Mutational analysis of a minibinder against diphthamide biosynthesis protein 3

The target is diphthamide biosynthesis protein 3: MSVFHDEVEIEDFEYDEDTETYYYPCPCGDRFAITKEDLENGEEVATCPSCSLIVKVIYDKDEFMQGEVVAEPVASKPELLKC

The starting design is a 94-residue minibinder: SLPRIMELIRRIIFDIIYLMDLLERRRGDKMRIMRLRRDRERLRREGDREELRKVEDKLREKEERLRKTEMKIIMTRKEIRMLMIMLMREIANQ

The predicted pose of the binder on its target:
Amino acid sequence: MSVFHDEVEIEDFEYDEDTETYYYPCPCGDRFAITKEDLENGEEVATCPSCSLIVKVIYDKDEFMQGEVVAEPVASKPELLKC
Amino acid sequence: SLPRIMELIRRIIFDIIYLMDLLERRRGDKMRIMRLRRDRERLRREGDREELRKVEDKLREKEERLRKTEMKIIMTRKEIRMLMIMLMREIANQ
């Protein structure tokens, strides 16, 4: 059973547009990470890859979960920014 | 032993860095709460009941966050003190 080291509001995370990932500093020197896609899927867990600690991400799930289900290979995305 | 001393130092450094983050978070939460309390009083005078409810809800959320942060500060300070005592004892047993 995992125990959260901390609970951190998403507003305190730093967003990286290139990777579409939210980061929060870990005292170990690395960062807790959770992707935008994970948040859209209702995930609440950001993990530090170096120390394996986890933090609970506090956010409005309704805001992230709406309107993201697109089951198409639609090339209407602006470009290959996500490559 | 040296490996044990190094591990205690590592844990202490981790907790100190965490404590610094918690102290900064507490400061930000206190400032946000102060601003929200000012807004609450203004809205009470103006009679805007819907906006007043929104501010009161947010204030309650931030006050709870502040309480959690203050508890984490207390616990982290206690852990640091315990680790420092353990470190001093380990050094003395060299």
């Amino acid at each position: 059973m995992s125990v959260f080291h901390d609970e951190v509001e998403i507003e305190d995370f730093e967003y990286d547009e290139d990777t579409e990932t939210y980061y929060y500093p870990c005292p170990c020197g690395d960062r807790f990470a959770i992707t935008k896609e994970d948040l859209e899927n209702g995930e609440e867990v950001a993990t530090c890859p170096s120390c394996s600690l986890i933090v609970k991400v506090i956010y409005d799930k309704d805001e992230f979960m709406q309107g993201e289900v697109v089951a198409e290979p639609v090339a209407s995305k602006p470009e290959l920014l996500k490559c | 032993s040296l490996p044990r001393i190094m591990e205690l130092i590592r844990r202490i450094i981790f907790d100190i860095i965490y404590l610094m983050d918690l102290l900064e978070r507490r400061r930000g939460d206190k400032m946000r709460i102060m601003r929200l309390r000012r807004d609450r009083e203004r809205l009470r005078r103006e009679g805007d009941r819907e906006e007043l409810r929104k501010v009161e809800d947010k204030l309650r959320e931030k006050e709870e966050r502040l309480r959690k942060t203050e508890m984490k500060i207390i616990m982290t300070r206690k852990e640091i003190r315990m680790l420092m005592i353990m470190l001093m004892r380990e050094i003395a047993n060299q």

The target site combines an acidic stretch (D6, E7, E9, E11 and D12) with a less polar patch formed by H5, Y24 through G29, and L53. Helix 1 of the starting binder sets F14, I17, Y18 and D21 against the patch and pairs R25 with target D6. Helix 2 presents K62, R65 and K68 to the acidic stretch. All structures and changes in binding described here are computed, not measured. Mutations always refer to the binder, and each design is built on the current lead, the best sequence up to that point.

1. Introduced into the starting design, I17->R + K78->I produces a large predicted gain in binding. I17 only rests against target P27, whereas R17 keeps that contact and hydrogen bonds to the backbone of target P27 and C28. Binder D21 also shifts, losing its hydrogen bond to target Y24 and its proximity to the like-charged target D6. Position 78 makes no lasting contact, so R17 is the likelier cause, although neither mutation is tested alone. Both are carried forward.

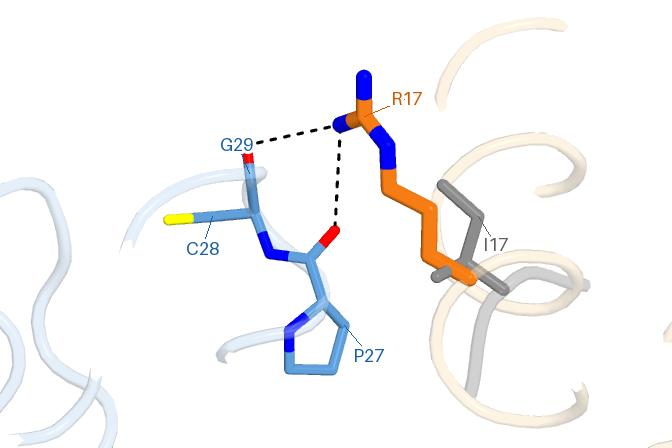
I17->R beside target P27, C28 and G29, with the old side chain in gray, the new one in orange and target residues in blue. Dashes in these pictures mark polar contacts in a single prediction; the text counts only contacts that most of the models share.

2. The M20->R variant is predicted to bind about as well as the current lead. Although position 20 lies on helix 1 among interface residues, neither side chain engages the target steadily. Extra positive charge seems to offer little without a partner, and M20 stays.

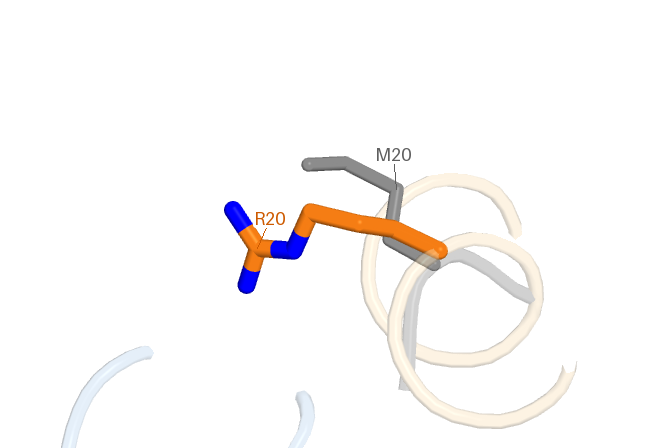
M20->R, with the old binder laid onto the new pose and no target residue close enough to draw.

3. When D39->E + D48->E is evaluated for its effect on binding, the prediction is neutral. Position 39 in helix 1 and position 48 in a loop keep their charge and make no persistent target contact before or after. The current lead stands.

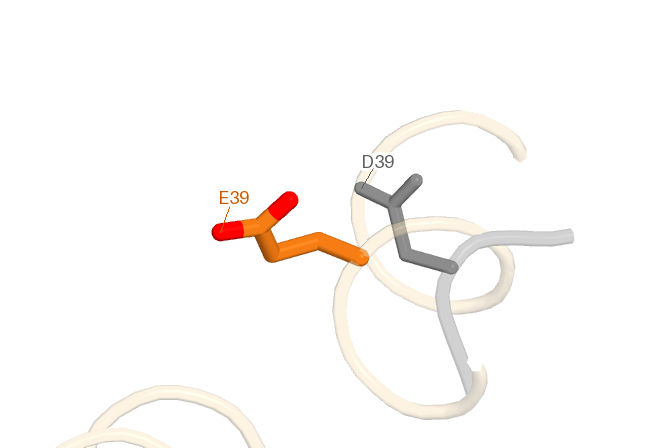
D39->E, with no target residue within drawing distance.

4. Following P3->R + K62->D, the binder is expected to bind far less tightly. P3 has no regular target partner, but K62 forms salt bridges with target E9 and E11. The variant cannot be placed reliably, so its contacts are unknown. Repulsion between the new aspartate and those glutamates is a plausible cause, though an effect of R3 is not excluded. Neither mutation is kept.

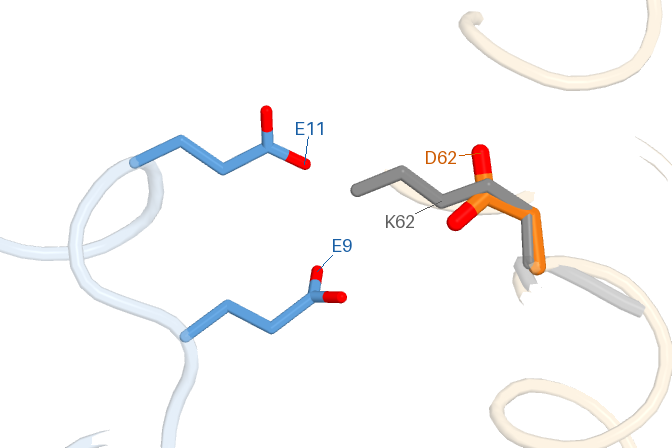
K62->D near target E9 and E11, with the variant laid onto the earlier design's pose.

5. In the current lead, R17->M + Y18->R produces a large loss in predicted binding. No dependable bound arrangement emerges. A methionine side chain cannot donate the hydrogen bonds that R17 gives the target backbone, and arginine lacks the ring with which Y18 lies against target H5 and P27 while bonding to target D6. Either change could be responsible, and both are dropped.

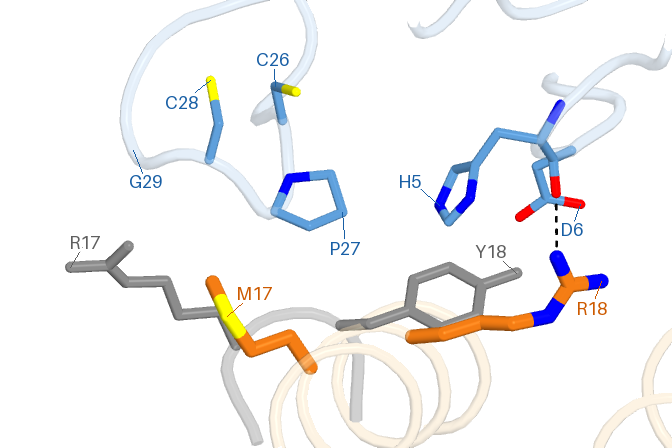
R17->M + Y18->R with target H5, D6 and C26 through G29.

6. The R32->L + R65->E variant binds much worse in the prediction. In the current lead, R32 on helix 1 forms salt bridges with target E11 and D12, while R65 pairs with target E9 and bonds to the backbone of target E7. The variant's placement is uncertain, but removing one positive charge and reversing another probably spoils the match to the acidic stretch. Both arginines remain.

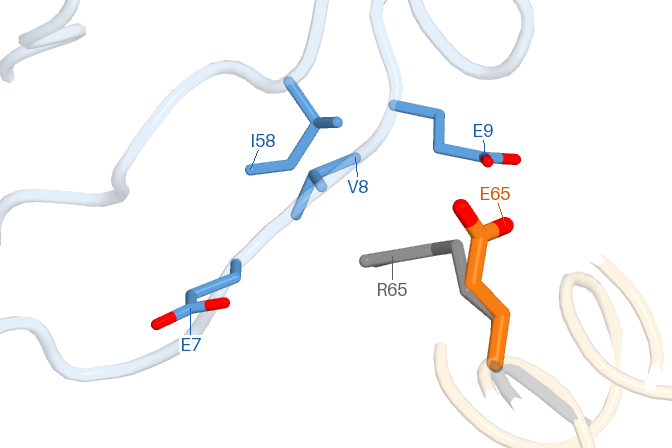
R65->E near target E7, V8, E9 and I58, with the variant laid onto the earlier design's pose.

7. For K30->R, the computed effect on binding is neutral. The exchange preserves the charge at a helix 1 position where neither residue holds on to the target, and it is not adopted.

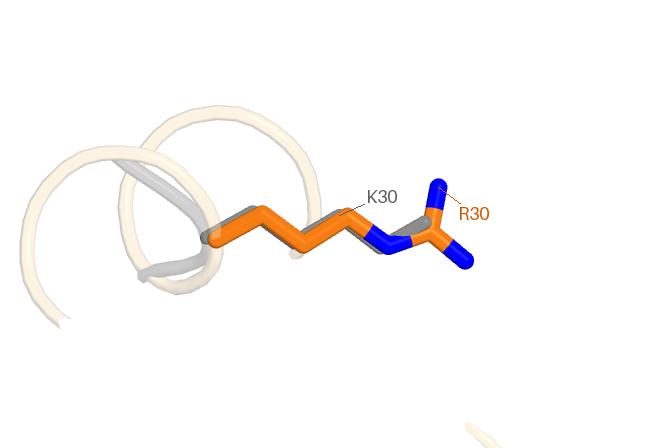
K30->R, with the old binder superposed on the new pose and no target residue near enough to show.

8. After D21->F, the binder is expected to hold the target far more weakly. D21 sits against target P25, and with phenylalanine the complex has no well-defined geometry. The rigid ring may be too bulky for the space, but no contacts are available to confirm this. The current lead is unchanged.

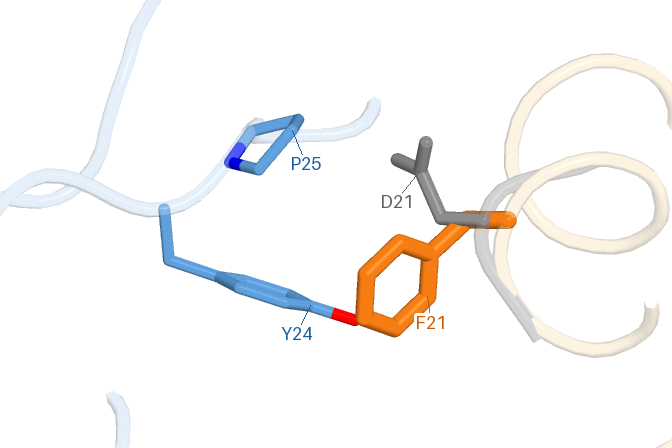
D21->F beside target Y24 and P25, with the variant superposed on the earlier design's pose.

9. Introducing F14->W + K72->A produces a large predicted loss in binding. F14 nestles among target H5, P27 and L53, and K72 on helix 2 forms a salt bridge with target D6. The variant yields no trustworthy model of the complex. Crowding by the larger tryptophan, loss of the salt bridge, or both could account for the result, and the pair is discarded.

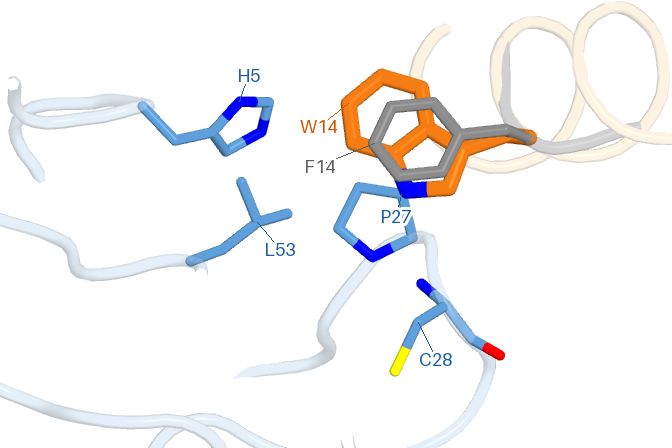
F14->W among target H5, P27, C28 and L53, with the variant laid onto the earlier design's pose.

10. The F14->I + R25->A variant is modelled as binding much worse. Its position on the target is unresolved. Isoleucine lacks the flat face that F14 offers the less polar patch, and alanine can reproduce neither the salt bridge from R25 to target D6 nor its hydrogen bond to target Y24. These effects cannot be separated here, and neither mutation is retained.

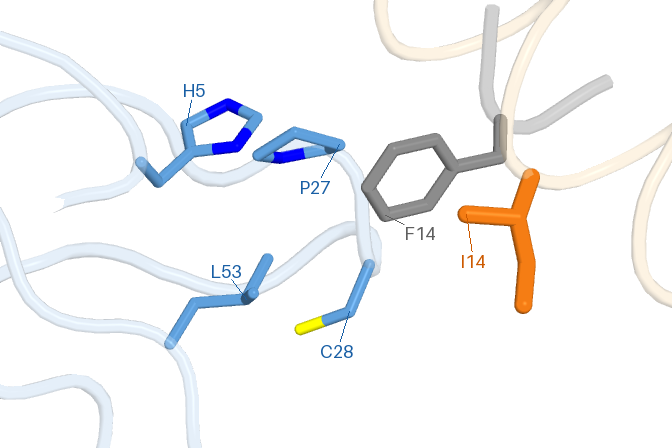
F14->I with target H5, P27, C28 and L53.

11. When D21->I + D39->E is evaluated, the predicted effect on binding is favorable. D21 touches only target P25, but I21 lies along target Y24, P25, C26 and P27. E39 has no steady contact and belongs to the neutral pair in design 3, so I21 probably supplies the gain. Together with design 8, this suggests that position 21 suits a compact, branched hydrophobic group better than a charge or a large ring. Both mutations enter the current lead.

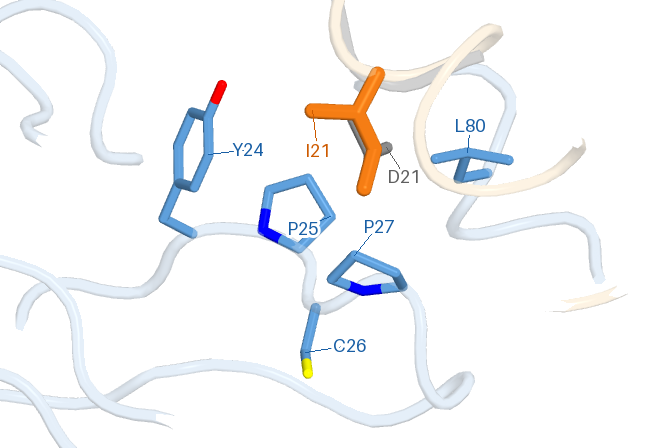
D21->I beside target Y24 through P27, with the old binder laid onto the new pose.

12. Following R25->L, the binder is predicted to bind far less tightly. Leucine rests against target D12 but gives up the salt bridge to target D6 and the hydrogen bond to target Y24. Binder F14 also loses touch with target H5. A nonpolar contact appears to be a poor substitute in these polar surroundings, so R25 stays.

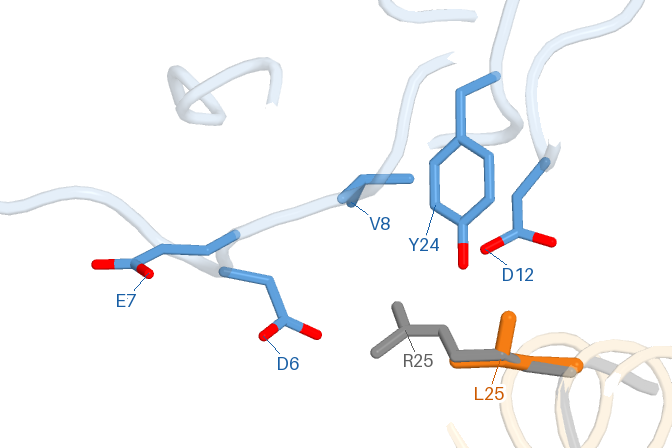
R25->L with target D6, E7, V8, D12 and Y24.

13. Introduced into the current lead, D29->S produces a gain in predicted binding. D29 on helix 1 holds a negative charge near target D12, whereas the small, neutral serine merely grazes target E9. Relief of repulsion is the likely explanation. Elsewhere, binder R65 moves its salt bridge from target E9 to E7 and meets target I58, while binder R32 loses its bridge to target E11. S29 is carried forward.

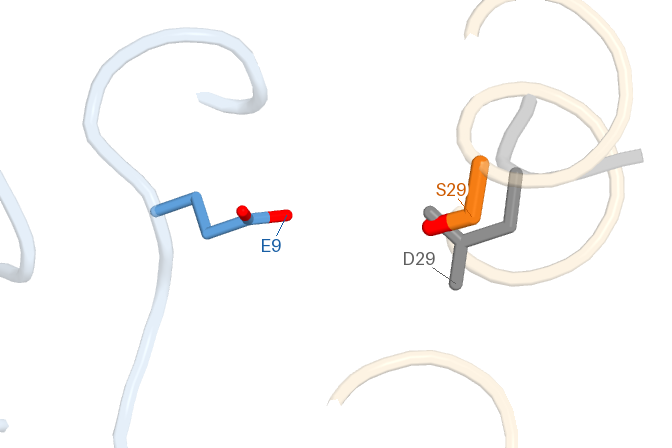
D29->S beside target E9.

14. The R25->E variant is computed to bind much worse. Glutamate still hydrogen bonds to target Y24, but it replaces the salt bridge with a negative charge close to target D6 and D12. The hydrogen bond alone therefore seems insufficient, which points to the importance of arginine's charge. The mutation is rejected.

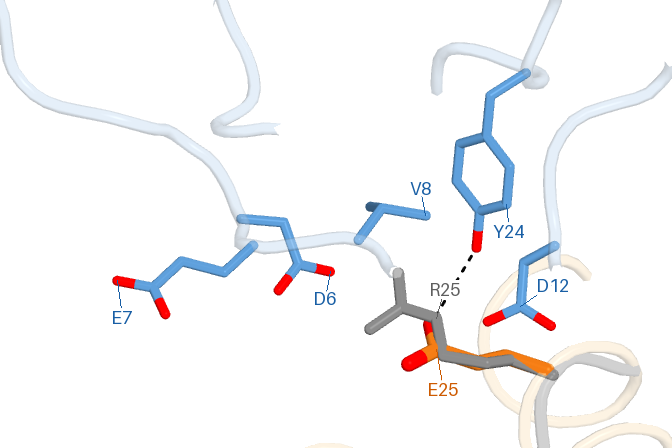
R25->E with target D6, E7, V8, D12 and Y24.

15. For L22->Y + R25->V, the predicted effect on binding is strongly unfavorable. L22 on helix 1 only brushes target D6, while Y22 lies against it and gains a hydrogen bond to it as binder Y18 loses its own. V25 contacts target D12 and Y24 without arginine's polar interactions. Designs 12 and 14 make the loss of R25 the likelier cause, leaving the effect of Y22 alone unknown. Neither is kept.

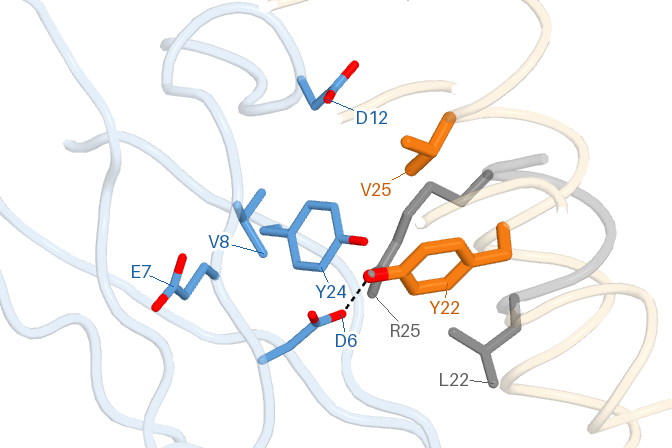
L22->Y + R25->V with target D6, E7, V8, D12 and Y24.

16. With R65->D, the binder is expected to bind less tightly. R65 forms a salt bridge with target E7 and stretches across target E9 and I58. The short aspartate loses these contacts and brings a like charge near target E9, so both reach and charge probably matter. R65 remains.

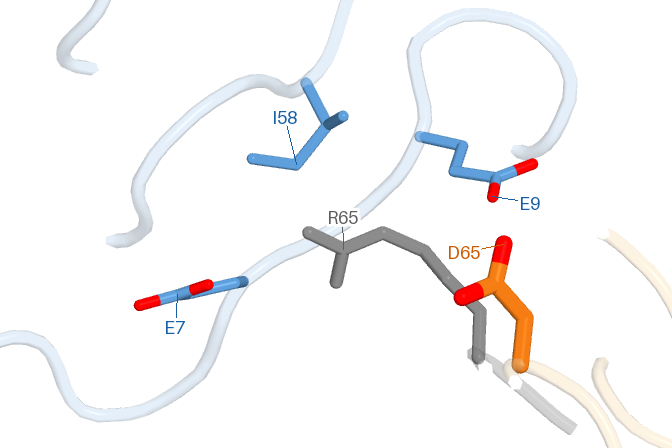
R65->D beside target E7, E9 and I58.

17. Added to the current lead, G28->R + I74->R produces no net change in predicted binding. R28 on helix 1 only skims target D12 and E72, and neither G28 nor either residue at position 74 on helix 2 makes a lasting contact. Binder R32 gains polar interactions with target E11, and the contacts do not explain why these bring no benefit. The pair is set aside.

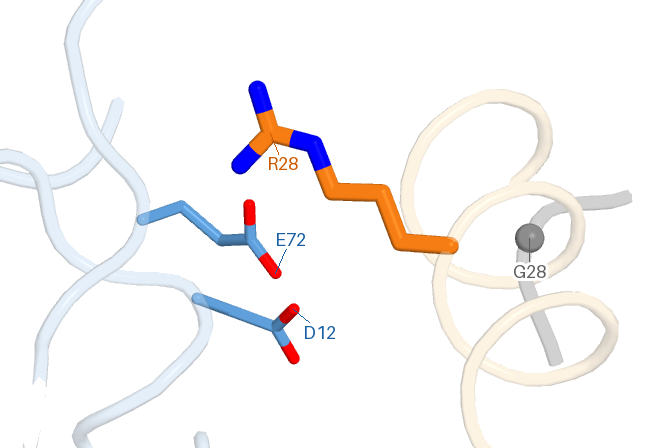
G28->R with target D12 and E72.

18. The K62->Y variant is predicted to bind worse. Tyrosine leans on target E11 and hydrogen bonds to it, but forfeits lysine's salt bridges to target E9 and E11. Binder R65 also switches from target E7 to E9 and leaves target I58. A neutral donor seems to suit this acidic surface less well than a cation, and K62 is retained.

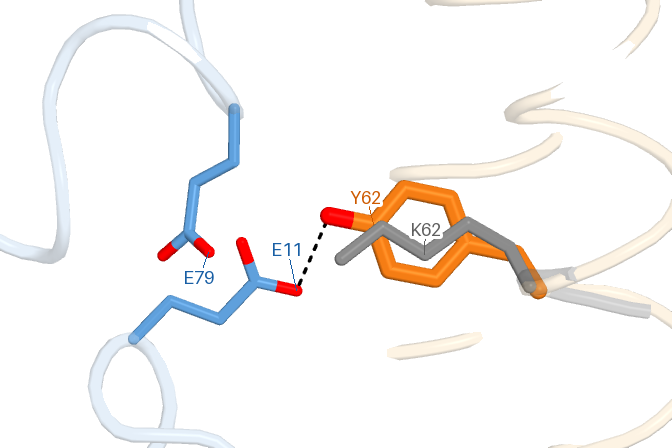
K62->Y near target E11 and E79, with the old binder laid onto the new pose.

The best sequence overall is design 13, which carries I17->R + D21->I + D29->S + D39->E + K78->I. Its interface is modelled with confidence, and it is predicted to bind far better than the starting design: SLPRIMELIRRIIFDIRYLMILLERRRGSKMRIMRLRRERERLRREGDREELRKVEDKLREKEERLRKTEMKIIMTRIEIRMLMIMLMREIANQ

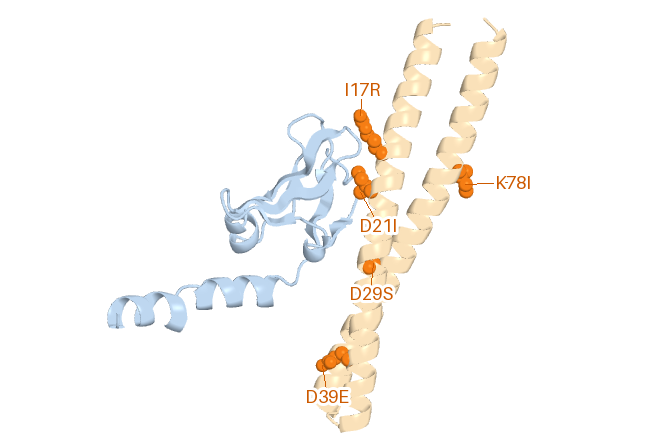
The final complex, with the target in pale blue, the binder in pale orange and side chains that differ from the start as orange spheres.

Against this target, the predictions favor well-fitted hydrophobic side chains around target P27 and positive charges along the acidic stretch. On the less polar patch, that means aromatic binder residues F14 and Y18, a compact hydrophobe at position 21, and an arginine at 17 that can bond to the target backbone. The evidence for positions 14, 17 and 18 comes only from paired mutations. Along the acidic stretch, binder R25 has the strongest support, since every design that replaces it suffers a large predicted loss. Binder positions 62 and 65 also favor long, basic side chains, while R32 and K72 add salt bridges whose separate value is untested.

The predictions disfavor acidic residues at binder positions 25, 29 and 65, and probably 62, as well as a nonpolar residue at 25 or a large ring at 21. A small, neutral residue serves at 29, and added positive charge brings no evident benefit where it lacks a steady partner on the target.